The surface this nanobody covers on endonuclease YhcR from Flavobacteriales is built from helices and neighboring loops. It offers a patch of aromatic and aliphatic side chains, along with charged ones of both signs.

Target sequence: MKQLNVIGQTISKTHLKIEKYNDGDGIFVKNLITNEVIEIRFYGIDAPELTPCKKLKQDELETSVSGRLLIELGYKSLEFLKTLAQINDPVTLIQERDNTKDKYGRTLGYLILKDGRIINEEMIKFGFAKAYNKIHCNQLPLYQELNLKAKSEGLGLYSYVKNF

Starting nanobody: EVQLVESGGGLVQAGGSLRLSCAASGSISNALMMGWYRQAPGKQRVVVASILASGITFYSNSVKGRFTISRDNAKNTVYLQMNSLKPEDTAVYYCWLVSTSGRRYWGQGTQVTVSS

The two are predicted to dock like this:
């Protein structure tokens, strides 16, 4: 069983279920007690965008991969996420106490599956997201190592491109 | 623990076909991913084809359109149909599987040699 090993104080939020998908680096969960639906942005990872936007244009410049291909890859990341976690699956949100929201007000966190697997980590481990320091987290060094390994093996999106 | 045994490798002339099989010691129906790596002499092992539990398939650009991955859950077997083989496809091909717990397993490999 995998275990989240985060240095520092964390906040654990239970009684959540997956409500709907967003993209490869975010998902919506529902609080079963309050019925509030919350958008979660996964710590420390980035997946390609699903639609044209400023971030997509920046990604094109940084990777030399066309925006059209990046969008296709973003949908592949989403498909892998759907394999890991189903609508209505129970999850636990773990947050780092001093880093709970981004500048857009999105809730940041690690999402933990019933069996103890961490969605953030699984996305990188199998090459469907990259380590991303702009959504910082204490697990980032581990994610950078996992990212390099997935890239070297050509896993996931790295079967199509060298960078995304 | 899952054991994987590959078969179907061999020597073939360019343009030919081979079908690789990978028998698993346990059920593959719930595996997160299954697929085939290959390792050419002096190179790192890279994925050539994979299939998700949902049935969605992925192929490297070098094999897309020529190779087809499939599975038979009743026989706990994964296949790789390799058509229009090229000398650059020469490698040891490894079956691999990611279990429901996220652990990766590899077989011992089968040699594919494509002569020009």
């Amino acid at each position: 069983m995998k275990q989240l090993n985060v240095i520092g104080q964390t906040i654990s939020k239970t009684h959540l279920k997956i409500e709907k998908y967003n993209d490869g680096d975010g998902i919506f969960v529902k609080n079963l007690i309050t019925n509030e639906v919350i958008e979660i942005r996964f710590y420390g990872i980035d997946a390609p965008e699903l639609t044209p936007c400023k971030k997509l244009k920046q990604d094109e410049l940084e990777t030399s991969v066309s925006g059209r291909l990046l969008i296709e890859l973003g949908y592949k990341s989403l498909e892998f996420l759907k394999t890991l976690a189903q609508i209505n699956d129970p999850v636990t949100l773990i947050q780092e106490r001093d880093n709970t929201k981004d500048k857009y007000g999105r809730t940041l966190g690690y999402l933990i599956l019933k069996d103890g697997r961490i969605i953030n980590e699984e996305m990188i481990k199998f090459g469907f997201a990259k380590a991303y320091n702009k959504i910082h987290c204490n697990q980032l060094p581990l994610y950078q190592e996992l990212n390099l390994k997935a890239k070297s093996e050509g896993l996931g999106l790295y079967s199509y491109v060298k960078n995304f | 623990e899952v054991q994987l045994v590959e078969s179907g490798g061999g020597l073939v002339q360019a343009g030919g076909s081979l079908r690789l099989s990978c028998a698993a010691s346990g059920s593959i129906s719930n595996a997160l991913m299954m697929g085939w790596y290959r390792q050419a002499p002096g190179k790192q092992r890279v994925v050539v084809a994979s299939i998700l539990a949902s049935g969605i398939t992925f192929y490297s650009n070098s094999v897309k359109g020529r190779f087809t991955i499939s599975r038979d859950n009743a026989k706990n077997t994964v296949y790789l149909q390799m058509n229009s083989l090229k000398p650059e496809d020469t490698a040891v091909y490894y079956c691999w599987l990611v279990s429901t717990s996220g652990r990766r397993y590899w077989g011992q490999g089968t040699q594919v040699t494509v002569s020009s």

Numbering runs sequentially along each chain, without an antibody scheme. All structures and binding outcomes here are computed, and none comes from an experiment.

At the start, binder M33 rests against target F80, F126 and F128, while framework residues Y37 and V47 hydrogen-bond to target E153. Each step mutates the parent sequence, meaning the best design so far.

## Step 1: positions 59 and 104

With Y to F at position 59 and R to L at position 104, predicted binding weakens sharply. In the parent, binder Y59 only grazes target S159 and Y160, while binder R104 forms a salt bridge with target E153. Leucine cannot supply that charge, but the variant has no reliable pose, and either mutation could be responsible.

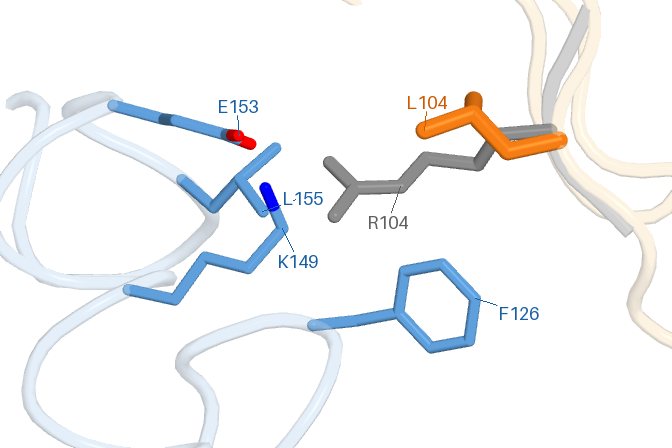
R to L at position 104, overlaid on the parent's pose near target F126, E153 and L155, with the old side chain gray, the new one orange and target residues blue. Each close-up shows one of several predicted models, with close polar atoms joined by dashes; some don't hold up in repeat predictions, and the text doesn't count them.

## Step 2: position 52

The annotation for L to Y at position 52 is strongly affinity-reducing, by prediction. Binder L52, in CDR2, sits against target F80. Tyrosine gives no dependable pose, perhaps because its ring is too bulky for this spot.

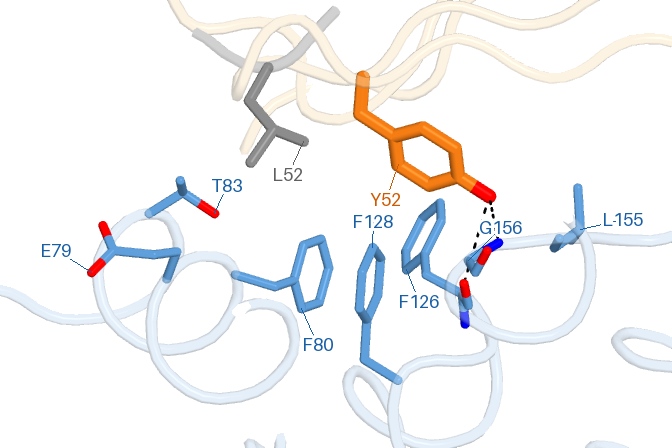
L to Y at position 52, with target E79, F80, T83 and F128.

## Step 3: positions 54 and 58

Here's my read on S to I at position 54 and F to Y at position 58: probably a loss in predicted affinity. Binder S54 skims target T83, and binder F58 nestles among target K76, F128 and Y160. Burying a new hydroxyl could be costly, but the pose is uncertain and isoleucine may contribute too.

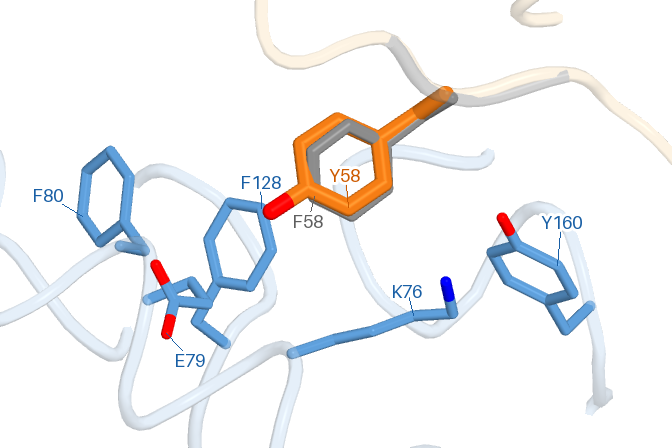
F to Y at position 58, overlaid on the parent's pose near target K76, F128 and Y160.

## Step 4: positions 98 and 104

Changing V to I at position 98 and R to E at position 104 leaves the modelled complex about as stable as before. Isoleucine keeps valine's contact with target F126, which binder W96 now joins. Glutamate gives up the bridge to target E153 and only brushes target K125 and F126, so that bridge looks dispensable. The parent stays.

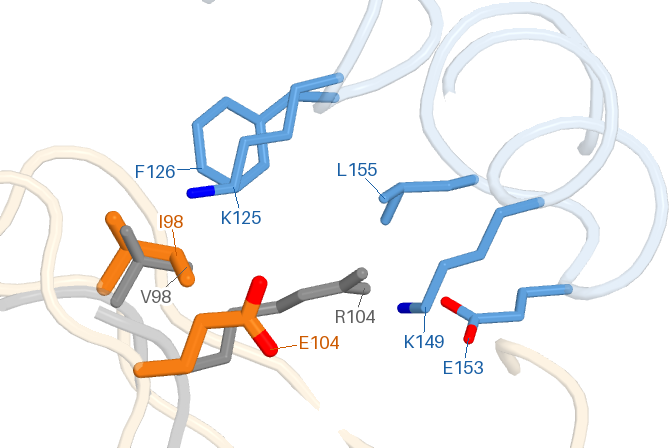
V to I at position 98 and R to E at position 104, with target K125, F126 and E153.

## Step 5: position 102

With G to H at position 102, computed binding drops steeply. Binder G102, in CDR3, lightly touches target R117, E122, K125 and F126. No trustworthy pose emerges for histidine, whose ring may need more room than the site offers.

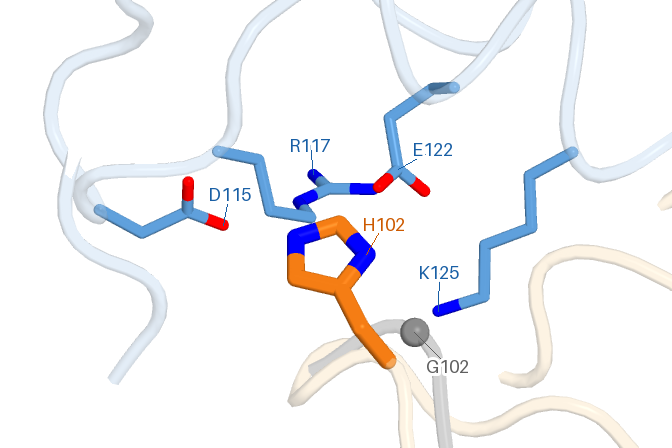
G to H at position 102, overlaid on the parent's pose near target R117, E122 and K125.

## Step 6: position 52

The predicted annotation for L to F at position 52 is strongly affinity-reducing. Again the pose becomes uncertain when the leucine against target F80 is replaced. Phenylalanine lacks tyrosine's hydroxyl, so the shared ring is the likelier problem.

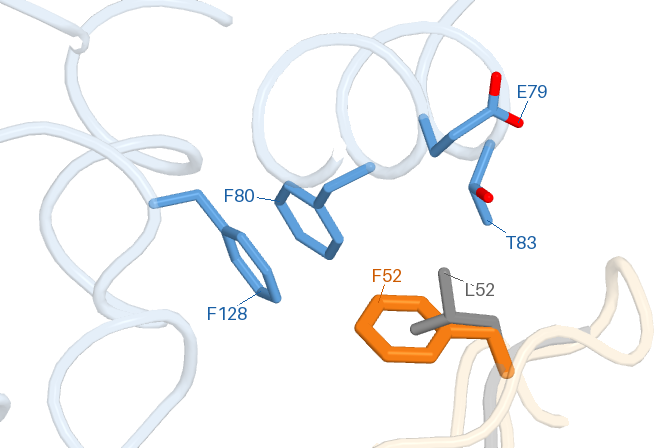
L to F at position 52, overlaid on the parent's pose near target F80, T83 and F128.

## Step 7: position 32

My read on L to D at position 32: probably a large loss in predicted affinity. Binder L32, in CDR1, leans on target L84. Aspartate yields no settled pose, plausibly because a charge next to that greasy side chain is hard to hydrate.

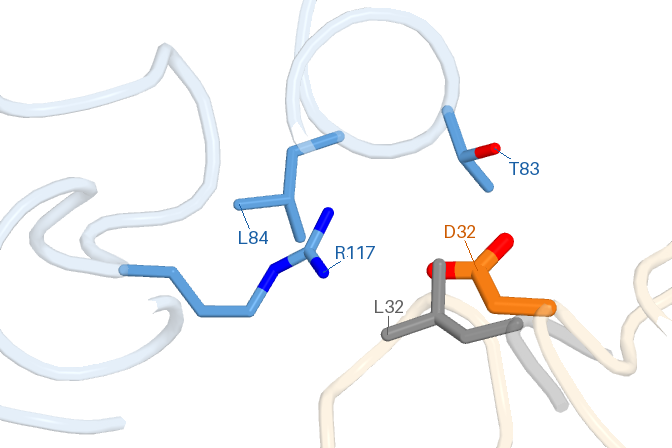
L to D at position 32, overlaid on the parent's pose near target T83, L84 and R117.

## Step 8: positions 32 and 104

Pairing L to D at position 32 with R to F at position 104 greatly destabilizes the modelled complex. The parent's contacts here are with target L84 and E153, and the variant cannot be placed reliably. Aspartate alone already does badly, so we learn little about phenylalanine.

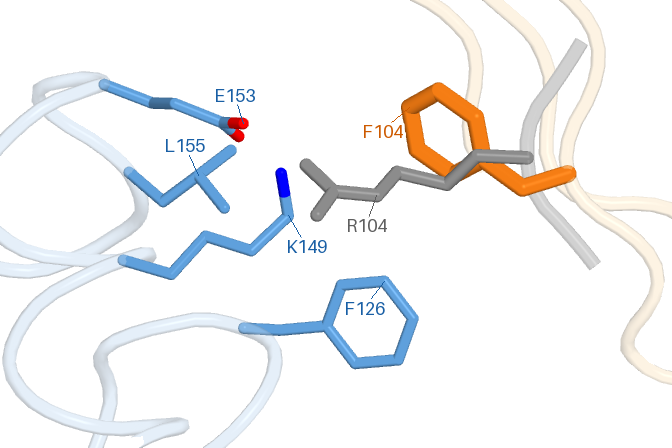
R to F at position 104, overlaid on the parent's pose near target F126, E153 and L155.

## Step 9: positions 33 and 104

With M to L at position 33 and R to H at position 104, predicted binding weakens greatly. Flexible binder M33 reaches three target phenylalanines, which branched leucine may fit less well. However, the arginine that pairs with target E153 goes too, and no firm pose helps separate the effects.

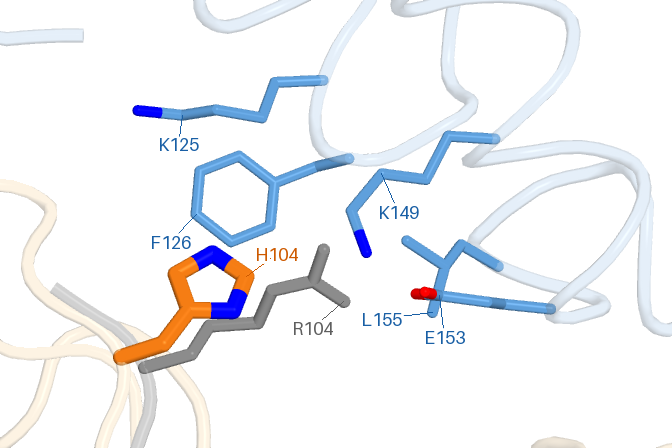
R to H at position 104, with target K125, F126 and E153.

## Step 10: positions 53 and 102

The computed annotation for A to F at position 53 with G to N at position 102 is strongly affinity-reducing. Binder A53 just reaches target T83, and binder G102 lies by target R117 and E122. Either larger replacement might crowd the interface, though the pose is too uncertain to tell.

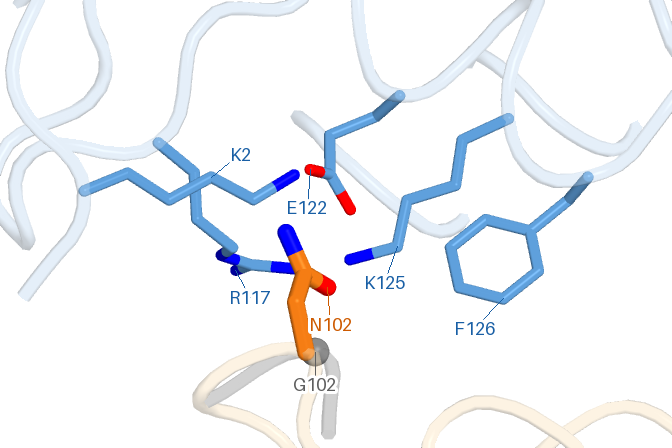
G to N at position 102, overlaid on the parent's pose near target R117, E122 and F126.

## Step 11: positions 59 and 104

My read on Y to T at position 59 and R to L at position 104: probably a large loss in predicted affinity. Once more the light touch on target S159 and Y160 and the bridge to target E153 give way to an unreliable pose. Leucine is common to this step and step 1, making it a suspect, though it is never tested alone.

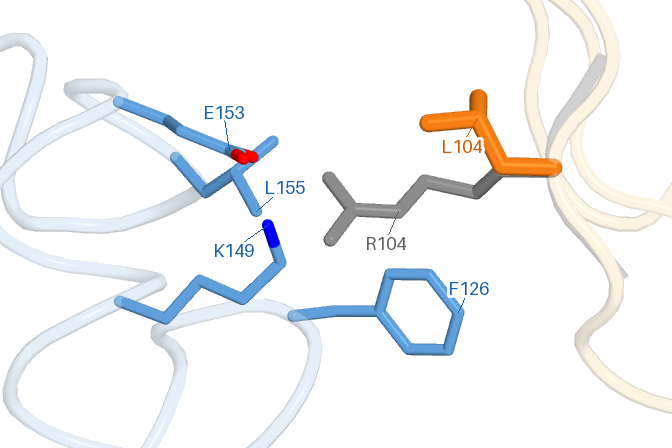
R to L at position 104, overlaid on the parent's pose near target F126, K149 and E153.

## Step 12: positions 32 and 103

Changing L to I at position 32 and R to E at position 103 leaves predicted stability essentially unchanged. Isoleucine sits more loosely by target L84 but remains hydrophobic, and binder W96 picks up target F126. Neither residue at 103 makes lasting contact, which may explain why reversing its charge is tolerated. The parent stays.

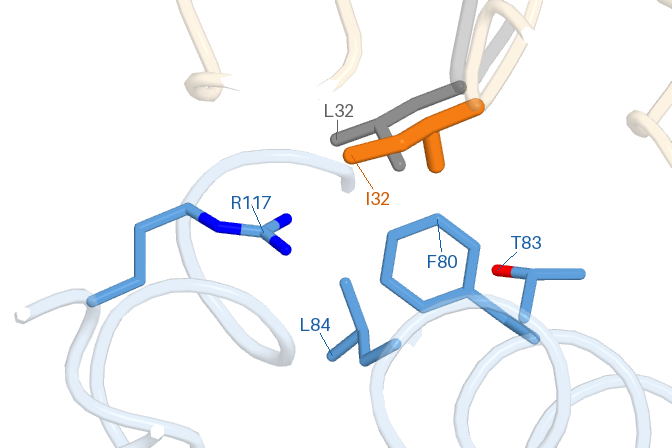
L to I at position 32, with target F80, T83, L84 and R117.

## Step 13: position 59

With Y to D at position 59, predicted binding holds steady. Tyrosine's glancing contacts give way to a backbone hydrogen bond with target Y160. The ring appears unnecessary, but the mutation is not kept.

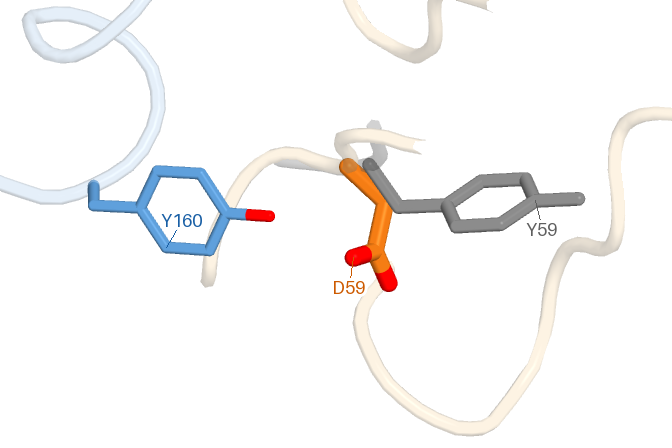
Y to D at position 59, with target Y160.

## Step 14: positions 59 and 104

The predicted annotation for Y to H at position 59 with R to E at position 104 is strongly affinity-enhancing. Histidine merely brushes target S159, while glutamate swaps the salt bridge with target E153 for one with target K125. Binder Q44 gains a hydrogen bond to target S152, and binder W96 meets target F126.

The new charge pairing may help, but the same glutamate is part of a neutral result in step 4, so the credit belongs to the pair. Both mutations enter the parent sequence.

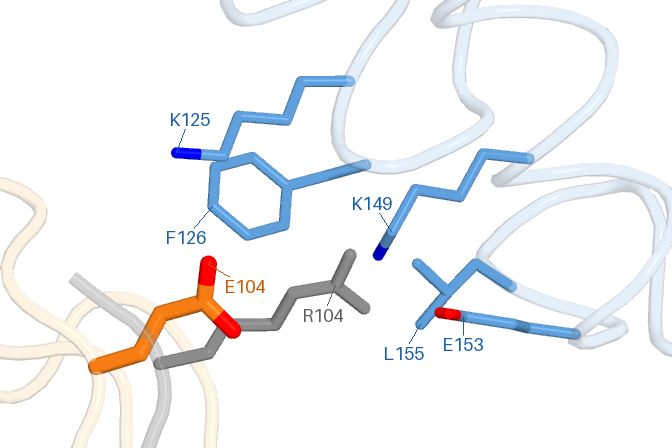
R to E at position 104, with target K125, F126 and E153.

## Step 15: positions 58 and 100

My read on F to L at position 58 and T to P at position 100: probably a gain in predicted affinity. Leucine keeps target K76, F128 and Y160 and adds G156. Proline preserves a backbone hydrogen bond to target R117 and may stiffen CDR3. Binder A53 also settles against target T83, and binder N61 against target Y160. Both mutations carry forward, their separate effects unknown.

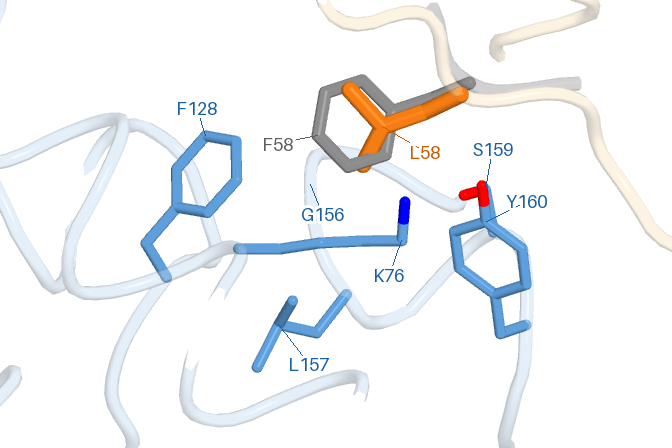
F to L at position 58, with target K76, F128, G156 and Y160.

## Step 16: position 101

Changing S to G at position 101 leaves the modelled complex about as stable as its parent. Both residues only skim target D115 and R117, suggesting that this side chain matters little. Binder L52 gains contact with target F128, but the parent stays.

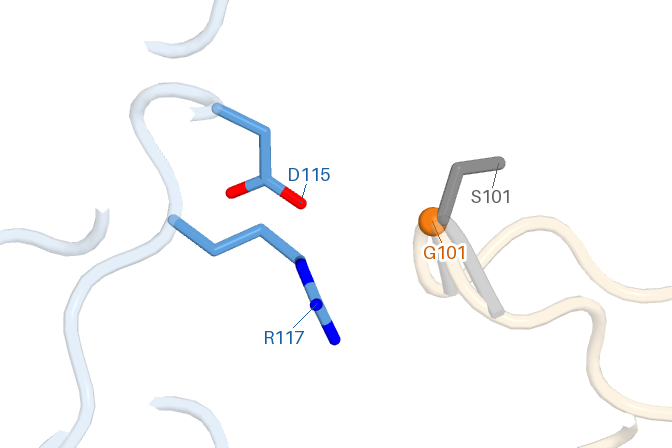
S to G at position 101, with target D115 and R117.

## Step 17: position 102

With G to S at position 102, predicted binding improves. Where glycine made only faint contact, serine hydrogen-bonds to target R117 and E122 and rests on target F126. Binder L52 also reaches target F128. A hydroxyl can both donate and accept hydrogen bonds, and serine seems small enough to fit where histidine does not. The mutation is kept.

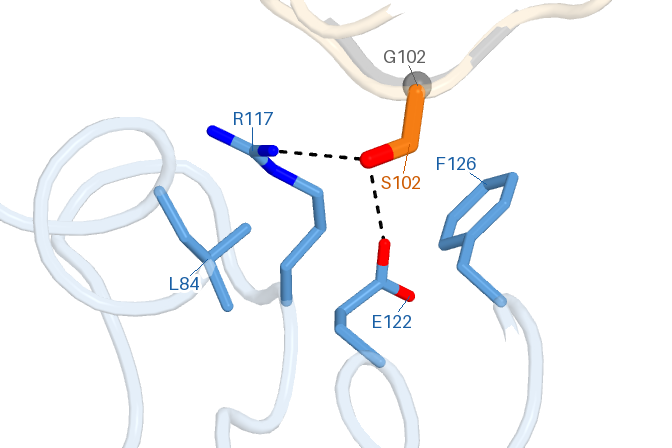
G to S at position 102, with target R117, E122 and F126.

## What the predictions favor

The best design carries L58, H59, P100, S102 and E104. It is predicted to bind far better than the start, with a confidently modelled interface.

Final sequence: EVQLVESGGGLVQAGGSLRLSCAASGSISNALMMGWYRQAPGKQRVVVASILASGITLHSNSVKGRFTISRDNAKNTVYLQMNSLKPEDTAVYYCWLVSPSSREYWGQGTQVTVSS

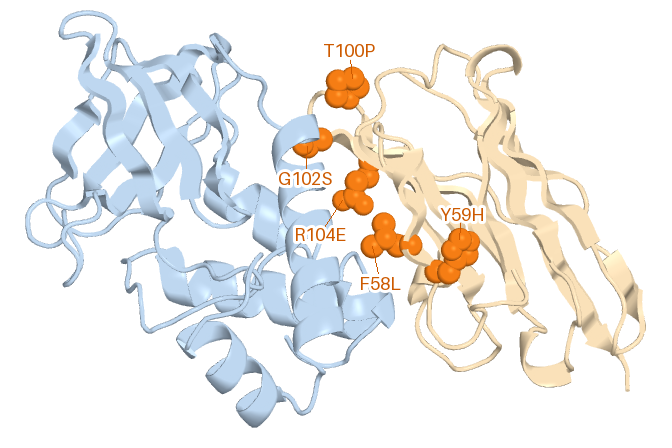
The whole final complex, with the target pale blue, the binder pale orange and side chains that differ from the start as orange spheres.

The predictions favor a hydrophobic center over target F80, F126 and F128, supplied by binder M33, L52, L58, W96 and V98, with an aliphatic residue at position 32 beside it. Binder framework residues Y37, Q44, V47 and N61 add hydrogen bonds to target S152, E153, S159 and Y160, although none of the four is varied here.

In CDR3, they favor a small polar side chain at 102, between target R117 and E122, and a backbone at 100 that can bond to R117. Glutamate at 104 does well alongside histidine at 59, though its bridge to target K125 is not among the final model's main contacts.

The clearest things to avoid in the binder are aromatic rings at 52, aspartate at 32 and histidine at 102. Hydrophobic residues at 104 also fare poorly, but only ever appear with a second mutation.